Scientist: Which surface of the target, a DUF1573 domain-containing protein from Cytophagales, does this minibinder cover?

Colleague: A short helix near the N-terminus and a neighbouring patch of loops and strands, which the binder meets mainly with its beta sheet. All structures and outcomes here are computed, not measured.

Scientist: The target sequence is MRYIFLTLLSIALFSCGSNQEKSATSSLDDKLPKFEFAEDIKNTDFGTLKEGQQVEHTYKFKNAGDFPLIINNVSASCGCTIPEWPREPIGPGEEGAILVRFNSKGKQGQQFKTVTIFANTNPATTDIQFKADVEAAKDSTATGSI

The starting binder is QLLYYSKERRGDYLIMIQQFPPRYGEEEGGEDFYKAILFLYREDKPEPVMFEVYFDKDTEEEQERARKELRERAEEYINQ

The predicted pose of the binder on its target:
Amino acid sequence: MRYIFLTLLSIALFSCGSNQEKSATSSLDDKLPKFEFAEDIKNTDFGTLKEGQQVEHTYKFKNAGDFPLIINNVSASCGCTIPEWPREPIGPGEEGAILVRFNSKGKQGQQFKTVTIFANTNPATTDIQFKADVEAAKDSTATGSI
Amino acid sequence: QLLYYSKERRGDYLIMIQQFPPRYGEEEGGEDFYKAILFLYREDKPEPVMFEVYFDKDTEEEQERARKELRERAEEYINQ
């Protein structure tokens, strides 16, 4: 007989209480800044480069979140790759870009490089990945008709 | 990659803390400092409040000191 009191009121309160803590956190999580890139950032292919060539690519994005997007740092897997990024906050719905420059000097064969963006997003890291195939100057000389 | 990451609720605020290593790159204009950042989000505010602390040694002691300093500043802000 006494257990009946628990069901109706407790269920409603538990639903509200559970939703309040997690809903408030989830609501803010959903509003955190988000990169929305105009392209697949995992599959950039610079194609075939001759050693010594430098190439650039601009990764355009929009902040799809409800808070300003702040890029804290951008790092690359090698010194041959130089990123450039906006230092100003990017407002909700506003656009920005990451420029990536790759220098093929001293490289040969298949190159796979990663650029990591550290930002106030969730997750806090975003990886850009690109590849290139670098023809060595001596290899082209060696395979020439002469 | 990140040295530390947390999100936590504190009243009406969402507190996000990140710690990460110094930047790397060929044209490194960055500093050889580790950085800790705290963001305070509140649903009715258009911009978060941000606090930064730098540290120069990748030790648990320095990471904890940085987080403690960040949390103290956040509490001062929240309680003003």

Each variant is compared with the reference, the best design so far. What's M16Q likely to do to binding?

Colleague: Likely enhance it greatly. Met16, on the binder's second strand, rests against target Leu32 and Asn120. Glutamine gives up Leu32 but stays against Asn120 and hydrogen-bonds to the backbone of Asn120 and Thr121. An amide of similar reach seems to suit those polar groups better than methionine. This becomes the reference.

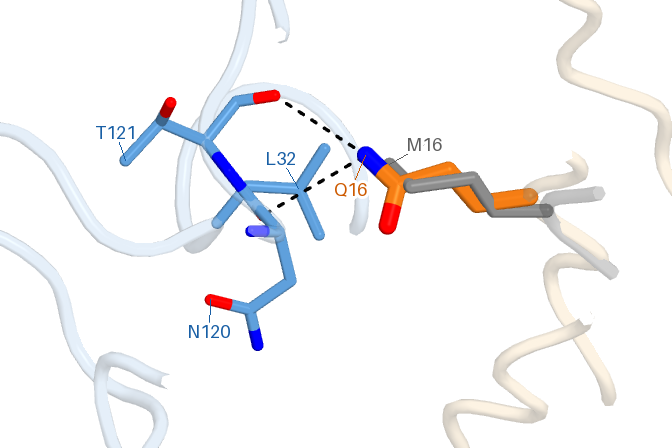
M16Q beside target Leu32, Asn120 and Thr121, with the old side chain gray, the new one orange and target residues blue. The close-ups each come from a single predicted structure, whose polar contacts are dashed; the discussion ignores those that don't recur across predictions.

Scientist: Gain, loss or no change from R9V with Y41N?

Colleague: A large predicted loss, with no reliable placement of the binder. In the reference, first-strand Arg9 touches target Thr25, while third-strand Tyr41 lies against target Leu32 and Phe67 and hydrogen-bonds to Asn120. Asparagine is probably too short to do both of tyrosine's jobs, though either edit could be responsible.

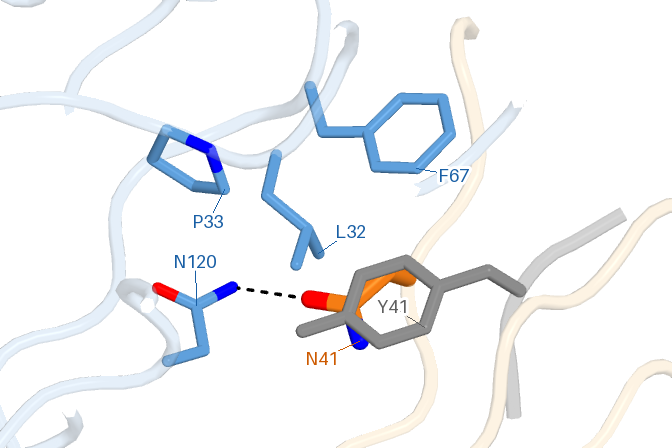
Y41N with target Leu32, Pro33, Phe67 and Asn120.

Scientist: Is D12E with R23P likely to be harmful to binding?

Colleague: No, likely beneficial, and both carry forward. Both sit in binder loops. Residue 12 only grazes target Leu28 either way. Arg23 hydrogen-bonds to target Asn73 and touches Trp85, but also lies near the target's positive Arg87. Proline keeps just a contact with Asn73. Relieving the repulsion may help, although neither edit is tested alone.

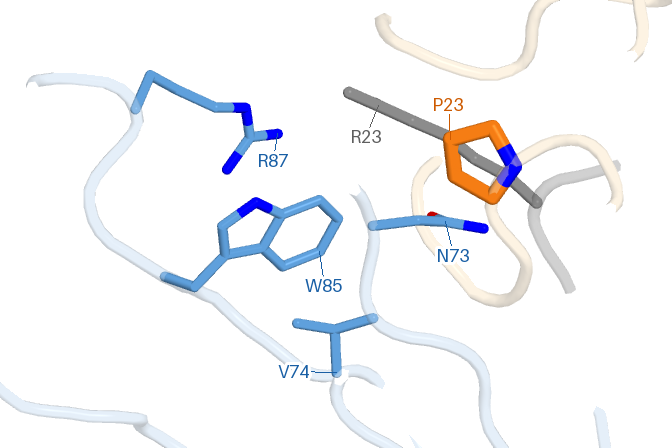
R23P with target Asn73, Val74, Trp85 and Arg87.

Scientist: Is L14A with E47L harmful or helpful to the complex?

Colleague: Very harmful, by prediction. Second-strand Leu14 touches target Leu28 and Leu32, whereas alanine reaches only Leu28. In a binder loop, Leu47 settles against target Pro68 and Pro89, where glutamate merely brushed Pro68. Binder Lys7 also loses its packing against target Asp29 and its bond to Asn122. Thinner hydrophobic packing at 14 may outweigh the additions.

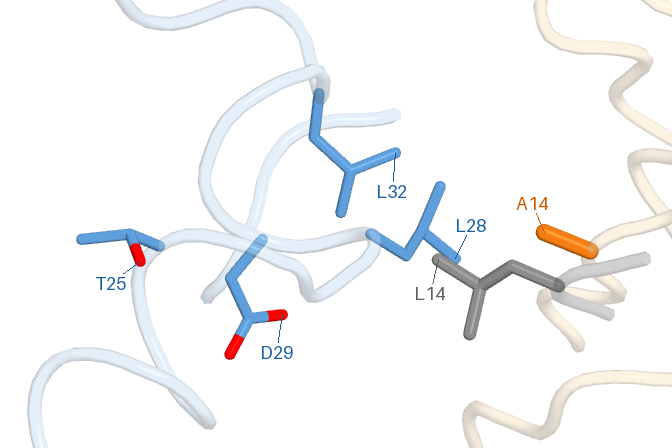
L14A with target Thr25, Leu28, Asp29 and Leu32.

Scientist: What's P21T with I37S likely to do to binding?

Colleague: Likely diminish it. The backbone of second-strand Pro21 hydrogen-bonds to target Asn73, and third-strand Ile37 leans on target Asn72. Neither replacement holds a steady contact, and binder Phe20 and Pro23 lose Asn73 too. That edge of the interface appears to loosen.

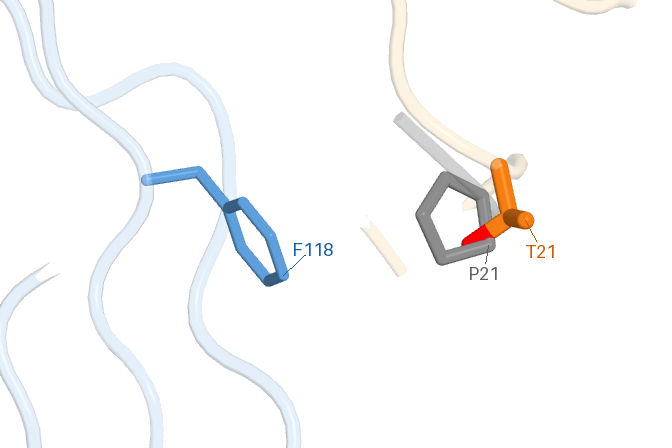
P21T with target Phe118.

Scientist: Gain, loss or no change from L14F with P23Y?

Colleague: A large computed loss. Phe14 keeps target Leu28 and Leu32 and adds Thr25. Tyr23 leaves target Asn73 for Val74, Ser75 and Pro83, and binder Pro21 loses its backbone bond to Asn73. The rings reach more of the target, but perhaps at the expense of the existing fit.

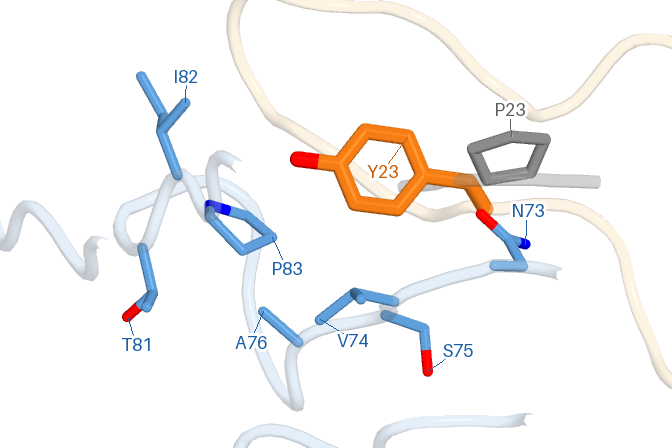
P23Y with target Asn73, Val74, Ser75 and Pro83.

Scientist: Is L14Y with P21S likely to be harmful to binding?

Colleague: Yes, likely very harmful. Tyr14 touches target Leu28 and Leu32 just as leucine does, so its contacts explain little. Ser21 lacks the backbone bond to target Asn73, and binder Pro23 slips off that residue too. Proline's rigidity at 21 may position this stretch, though the bulkier residue at 14 could also contribute.

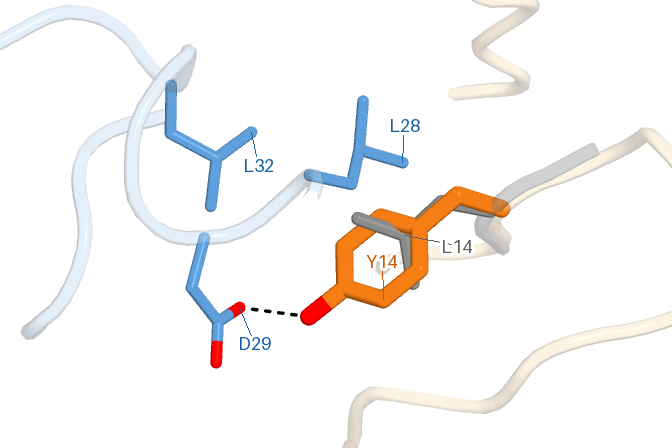
L14Y with target Leu28, Asp29 and Leu32, the old binder laid onto the new pose.

Scientist: Is R42F with P48L harmful or helpful to the complex?

Colleague: Strongly harmful in the model. Both are binder loop positions. Arg42 skims target Leu28 and Phe67, while phenylalanine finds no steady partner. Pro48 sits on target Pro68, but leucine moves to Asp66 and Phe67. The whole binder shifts, pulling its Leu2 off target Phe118 and Thr125 and its Tyr5 off Ala124. Pro48 may help keep the surfaces aligned.

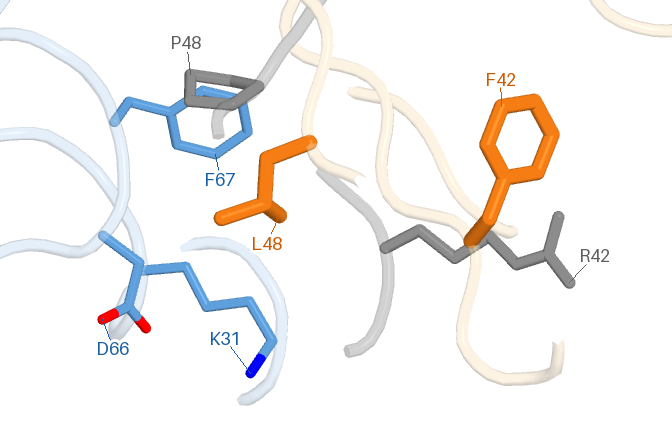
P48L and R42F with target Lys31, Asp66 and Phe67, the old binder laid onto the new pose.

Scientist: What's K7L with Q63R likely to do to binding?

Colleague: Likely enhance it, so this is the new reference. First-strand Lys7 forms a salt bridge with target Asp29 and a hydrogen bond to Asn122. Leucine trades both for contact with target Leu32, and binder Leu14 now touches Asp29. Covering a hydrophobic side chain can be worth more than a salt bridge that competes with water. Residue 63, in the binder's helix, has no steady target contact either way, but an indirect contribution remains possible.

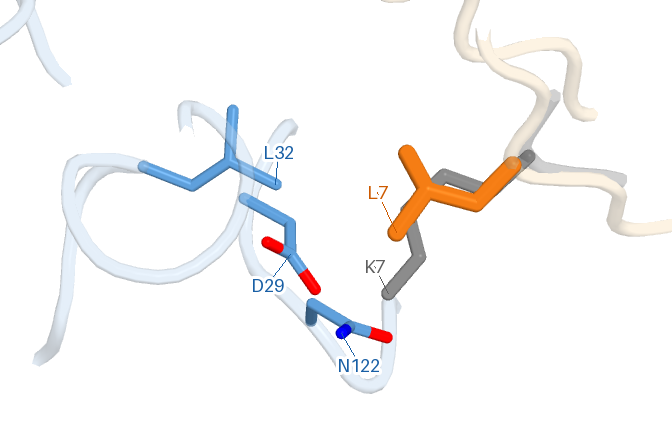
K7L with target Asp29, Leu32 and Asn122.

Scientist: Gain, loss or no change from Q18N with E47M?

Colleague: Essentially no predicted change, so the reference stays. Second-strand Gln18 hydrogen-bonds to target Asn72 and the Ala119 backbone; the shorter asparagine keeps only the latter. Met47 gains target Pro68 and Pro89, while binder Glu26 loses target Trp85 and a salt bridge to Arg87. These may cancel. Leu47 made the same proline contacts, which casts more suspicion on L14A for that earlier loss.

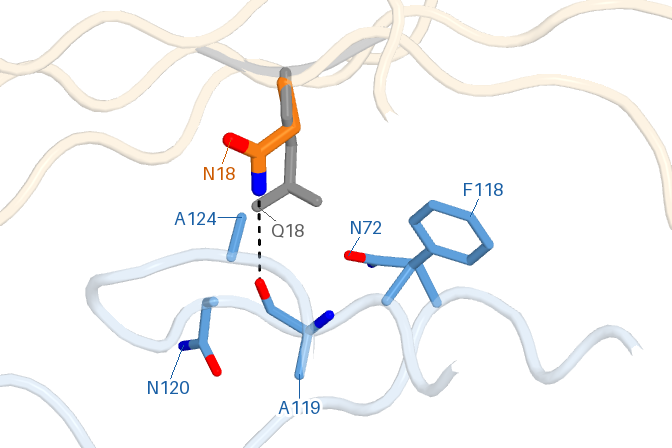
Q18N with target Asn72, Phe118, Ala119, Asn120 and Ala124.

Scientist: Is R9Y likely to be harmful to binding?

Colleague: Yes, likely very harmful, and no dependable pose emerges. Binder Arg9 only brushes target Ser27 and Leu28 in the reference, so those contacts don't explain so large an effect.

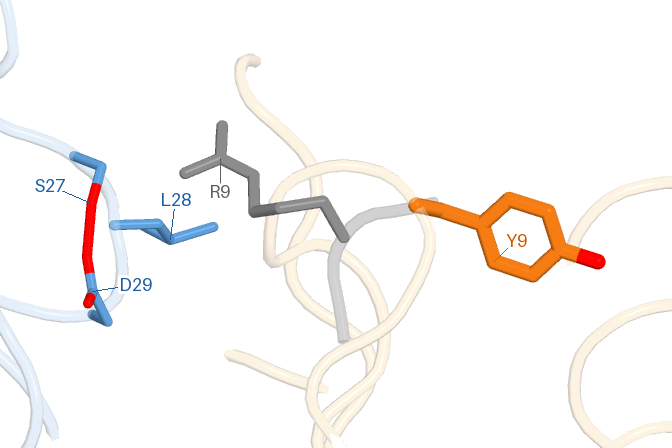
R9Y with target Ser27, Leu28 and Asp29, the variant laid onto the earlier design's pose.

Scientist: Are F33Y, I37V and K45R together harmful or helpful to the complex?

Colleague: Neither; they're predicted to be roughly neutral and aren't kept. Binder loop residue 33 has no steady contact before or after, and loop residue 45 just grazes target Phe67 in both forms. Val37, a carbon smaller than isoleucine, almost lets go of target Asn72. Binder Glu26 again loses target Trp85 and Arg87, suggesting those contacts are dispensable.

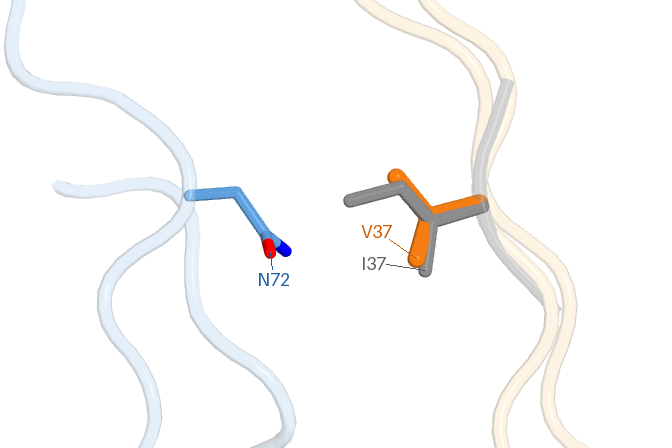
I37V with target Asn72.

Scientist: What are Y5F, L7E and F39Y together likely to do to binding?

Colleague: Likely diminish it sharply. On the first strand, Phe5 still touches target Asn122 and Ala124 but lacks tyrosine's hydrogen bond to Asn122. Glu7 bonds to Asn122, yet abandons target Leu32 and puts negative charge near Asp29. Third-strand Tyr39 hydrogen-bonds to target Asn72 but loses phenylalanine's contact with Ile70. Binder Gln16 also loses its bond to the Asn120 backbone. Repulsion and lost hydrophobic packing are plausible causes, though the edits can't be separated.

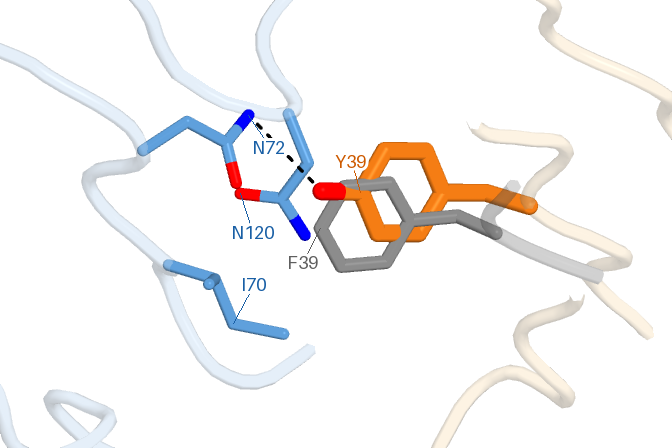
F39Y with target Ile70, Asn72 and Asn120.

Scientist: Gain, loss or no change from F20Y with R42W?

Colleague: A predicted loss. Second-strand Phe20 lies against target Asn72, Asn73 and Phe118; tyrosine retains only Asn72, and binder Pro21 loses its bond to Asn73. Trp42 just skims target Phe67, no longer reaching Leu28. The extra hydroxyl at 20 may push the ring away from its aromatic partner.

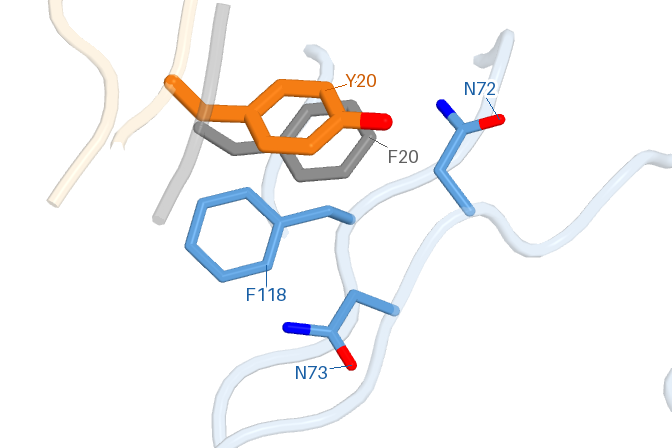
F20Y with target Asn72, Asn73 and Phe118.

Scientist: Are L14Y, F20E and R42F together likely to be harmful to binding?

Colleague: Yes, likely severely so, and the binder has no trustworthy placement. The edits replace Leu14 against target Leu28, Asp29 and Leu32, Phe20 against Asn72, Asn73 and Phe118, and the lightly engaged Arg42. Disturbing two hydrophobic contacts at once, one with a charge, is probably too much.

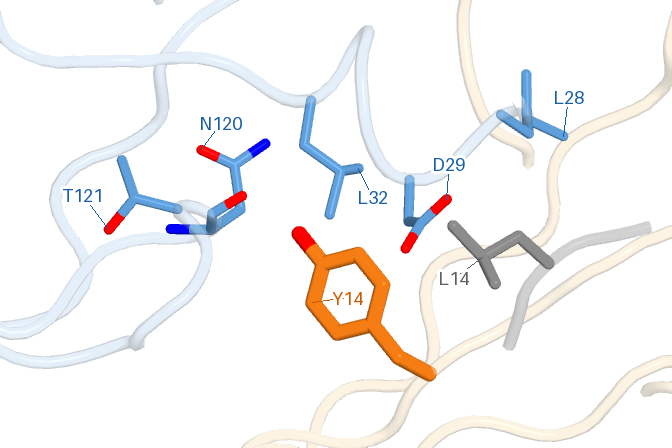
L14Y with target Leu28, Asp29, Leu32, Asn120 and Thr121, the variant laid onto the earlier design's pose.

Scientist: Are R9Y, Q18A and P22A together harmful or helpful to the complex?

Colleague: Helpful, by prediction, and all three carry forward. Where arginine hardly engaged, Tyr9 lies against target Ser26 and Leu28 and hydrogen-bonds to both the backbone and side chain of Asp29. Ala18 gives up glutamine's bonds to target Asn72 and Ala119 and only grazes Ala124. Binder loop residue 22 brushes target Asn73 either way. R9Y alone fares far worse in the same reference, so one or both alanines matter. Perhaps they let the binder settle so that the tyrosine fits.

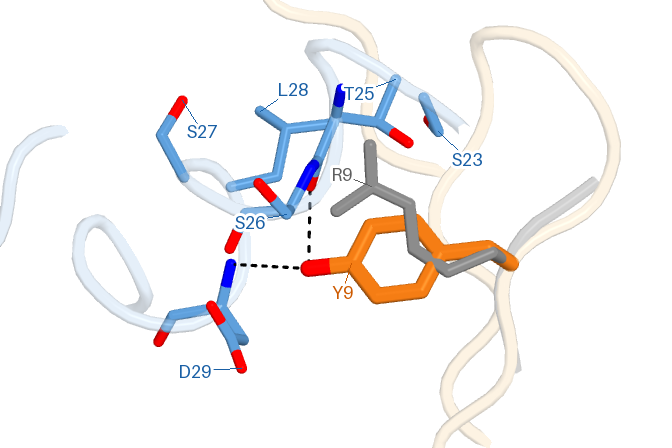
R9Y with target Ser26, Ser27, Leu28 and Asp29.

Scientist: What's K45R with R71L likely to do to binding?

Colleague: Likely nothing much, so the reference stands. Residue 45 keeps its positive charge and glancing contact with target Phe67. Residue 71, in the binder's helix, makes no steady target contact as either arginine or leucine.

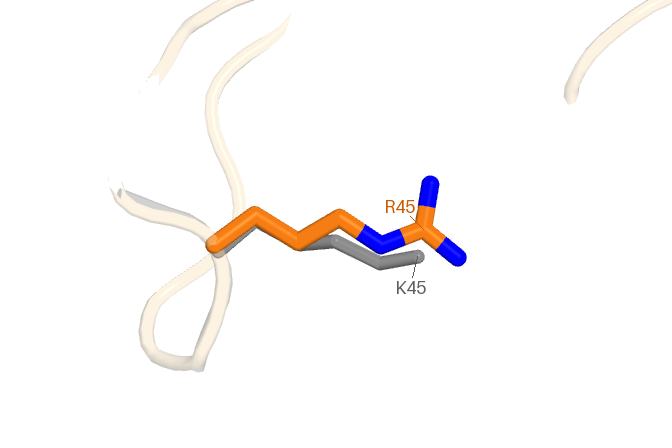
K45R, with no target residue close enough to be drawn.

Scientist: Which design is best overall?

Colleague: The one carrying K7L, R9Y, D12E, M16Q, Q18A, P22A, R23P and Q63R. It is predicted to bind far better than the start, with a confidently modelled interface. Its sequence is QLLYYSLEYRGEYLIQIAQFPAPYGEEEGGEDFYKAILFLYREDKPEPVMFEVYFDKDTEEERERARKELRERAEEYINQ

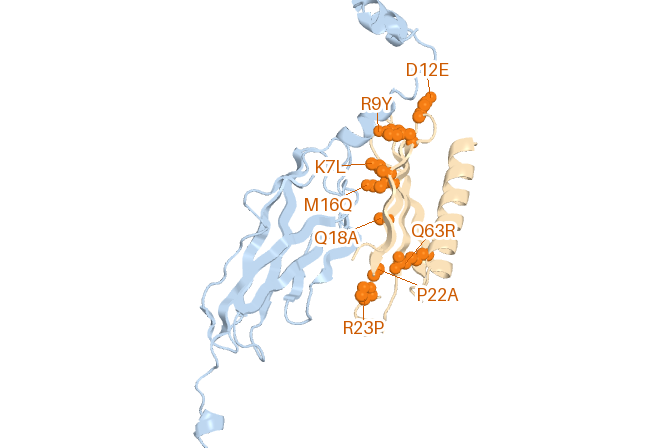
The final complex, with the target pale blue, the binder pale orange and side chains that differ from the start as orange spheres.

Scientist: So what does this target want from a binder?

Colleague: The predictions favor hydrophobic packing alongside well-placed neutral hydrogen bonds. Binder Leu7, Leu14 and Tyr41 cover target Leu32, with Leu14 also on Leu28 and Tyr41 on Phe67. Binder Leu2 and Phe20 meet target Phe118, Phe39 meets Ile70, and Pro48 meets Pro68.

For the target's loop from Asn120 to Asn122, they favor glutamine at binder position 16, the clearest single gain, supported by the hydroxyls of Tyr5 and Tyr41. Binder Glu43 supplies a salt bridge to target Lys31. Tyrosine at 9 engages target Asp29, but is favored only in the variant with alanines at 18 and 22.

They argue against like charges near target Asp29 or Arg87, shrinking or enlarging binder Leu14, adding polarity at 20, placing aromatics at 42, and replacing Pro21, Tyr41 or Pro48. Those warnings come from combined edits, so each is an inference.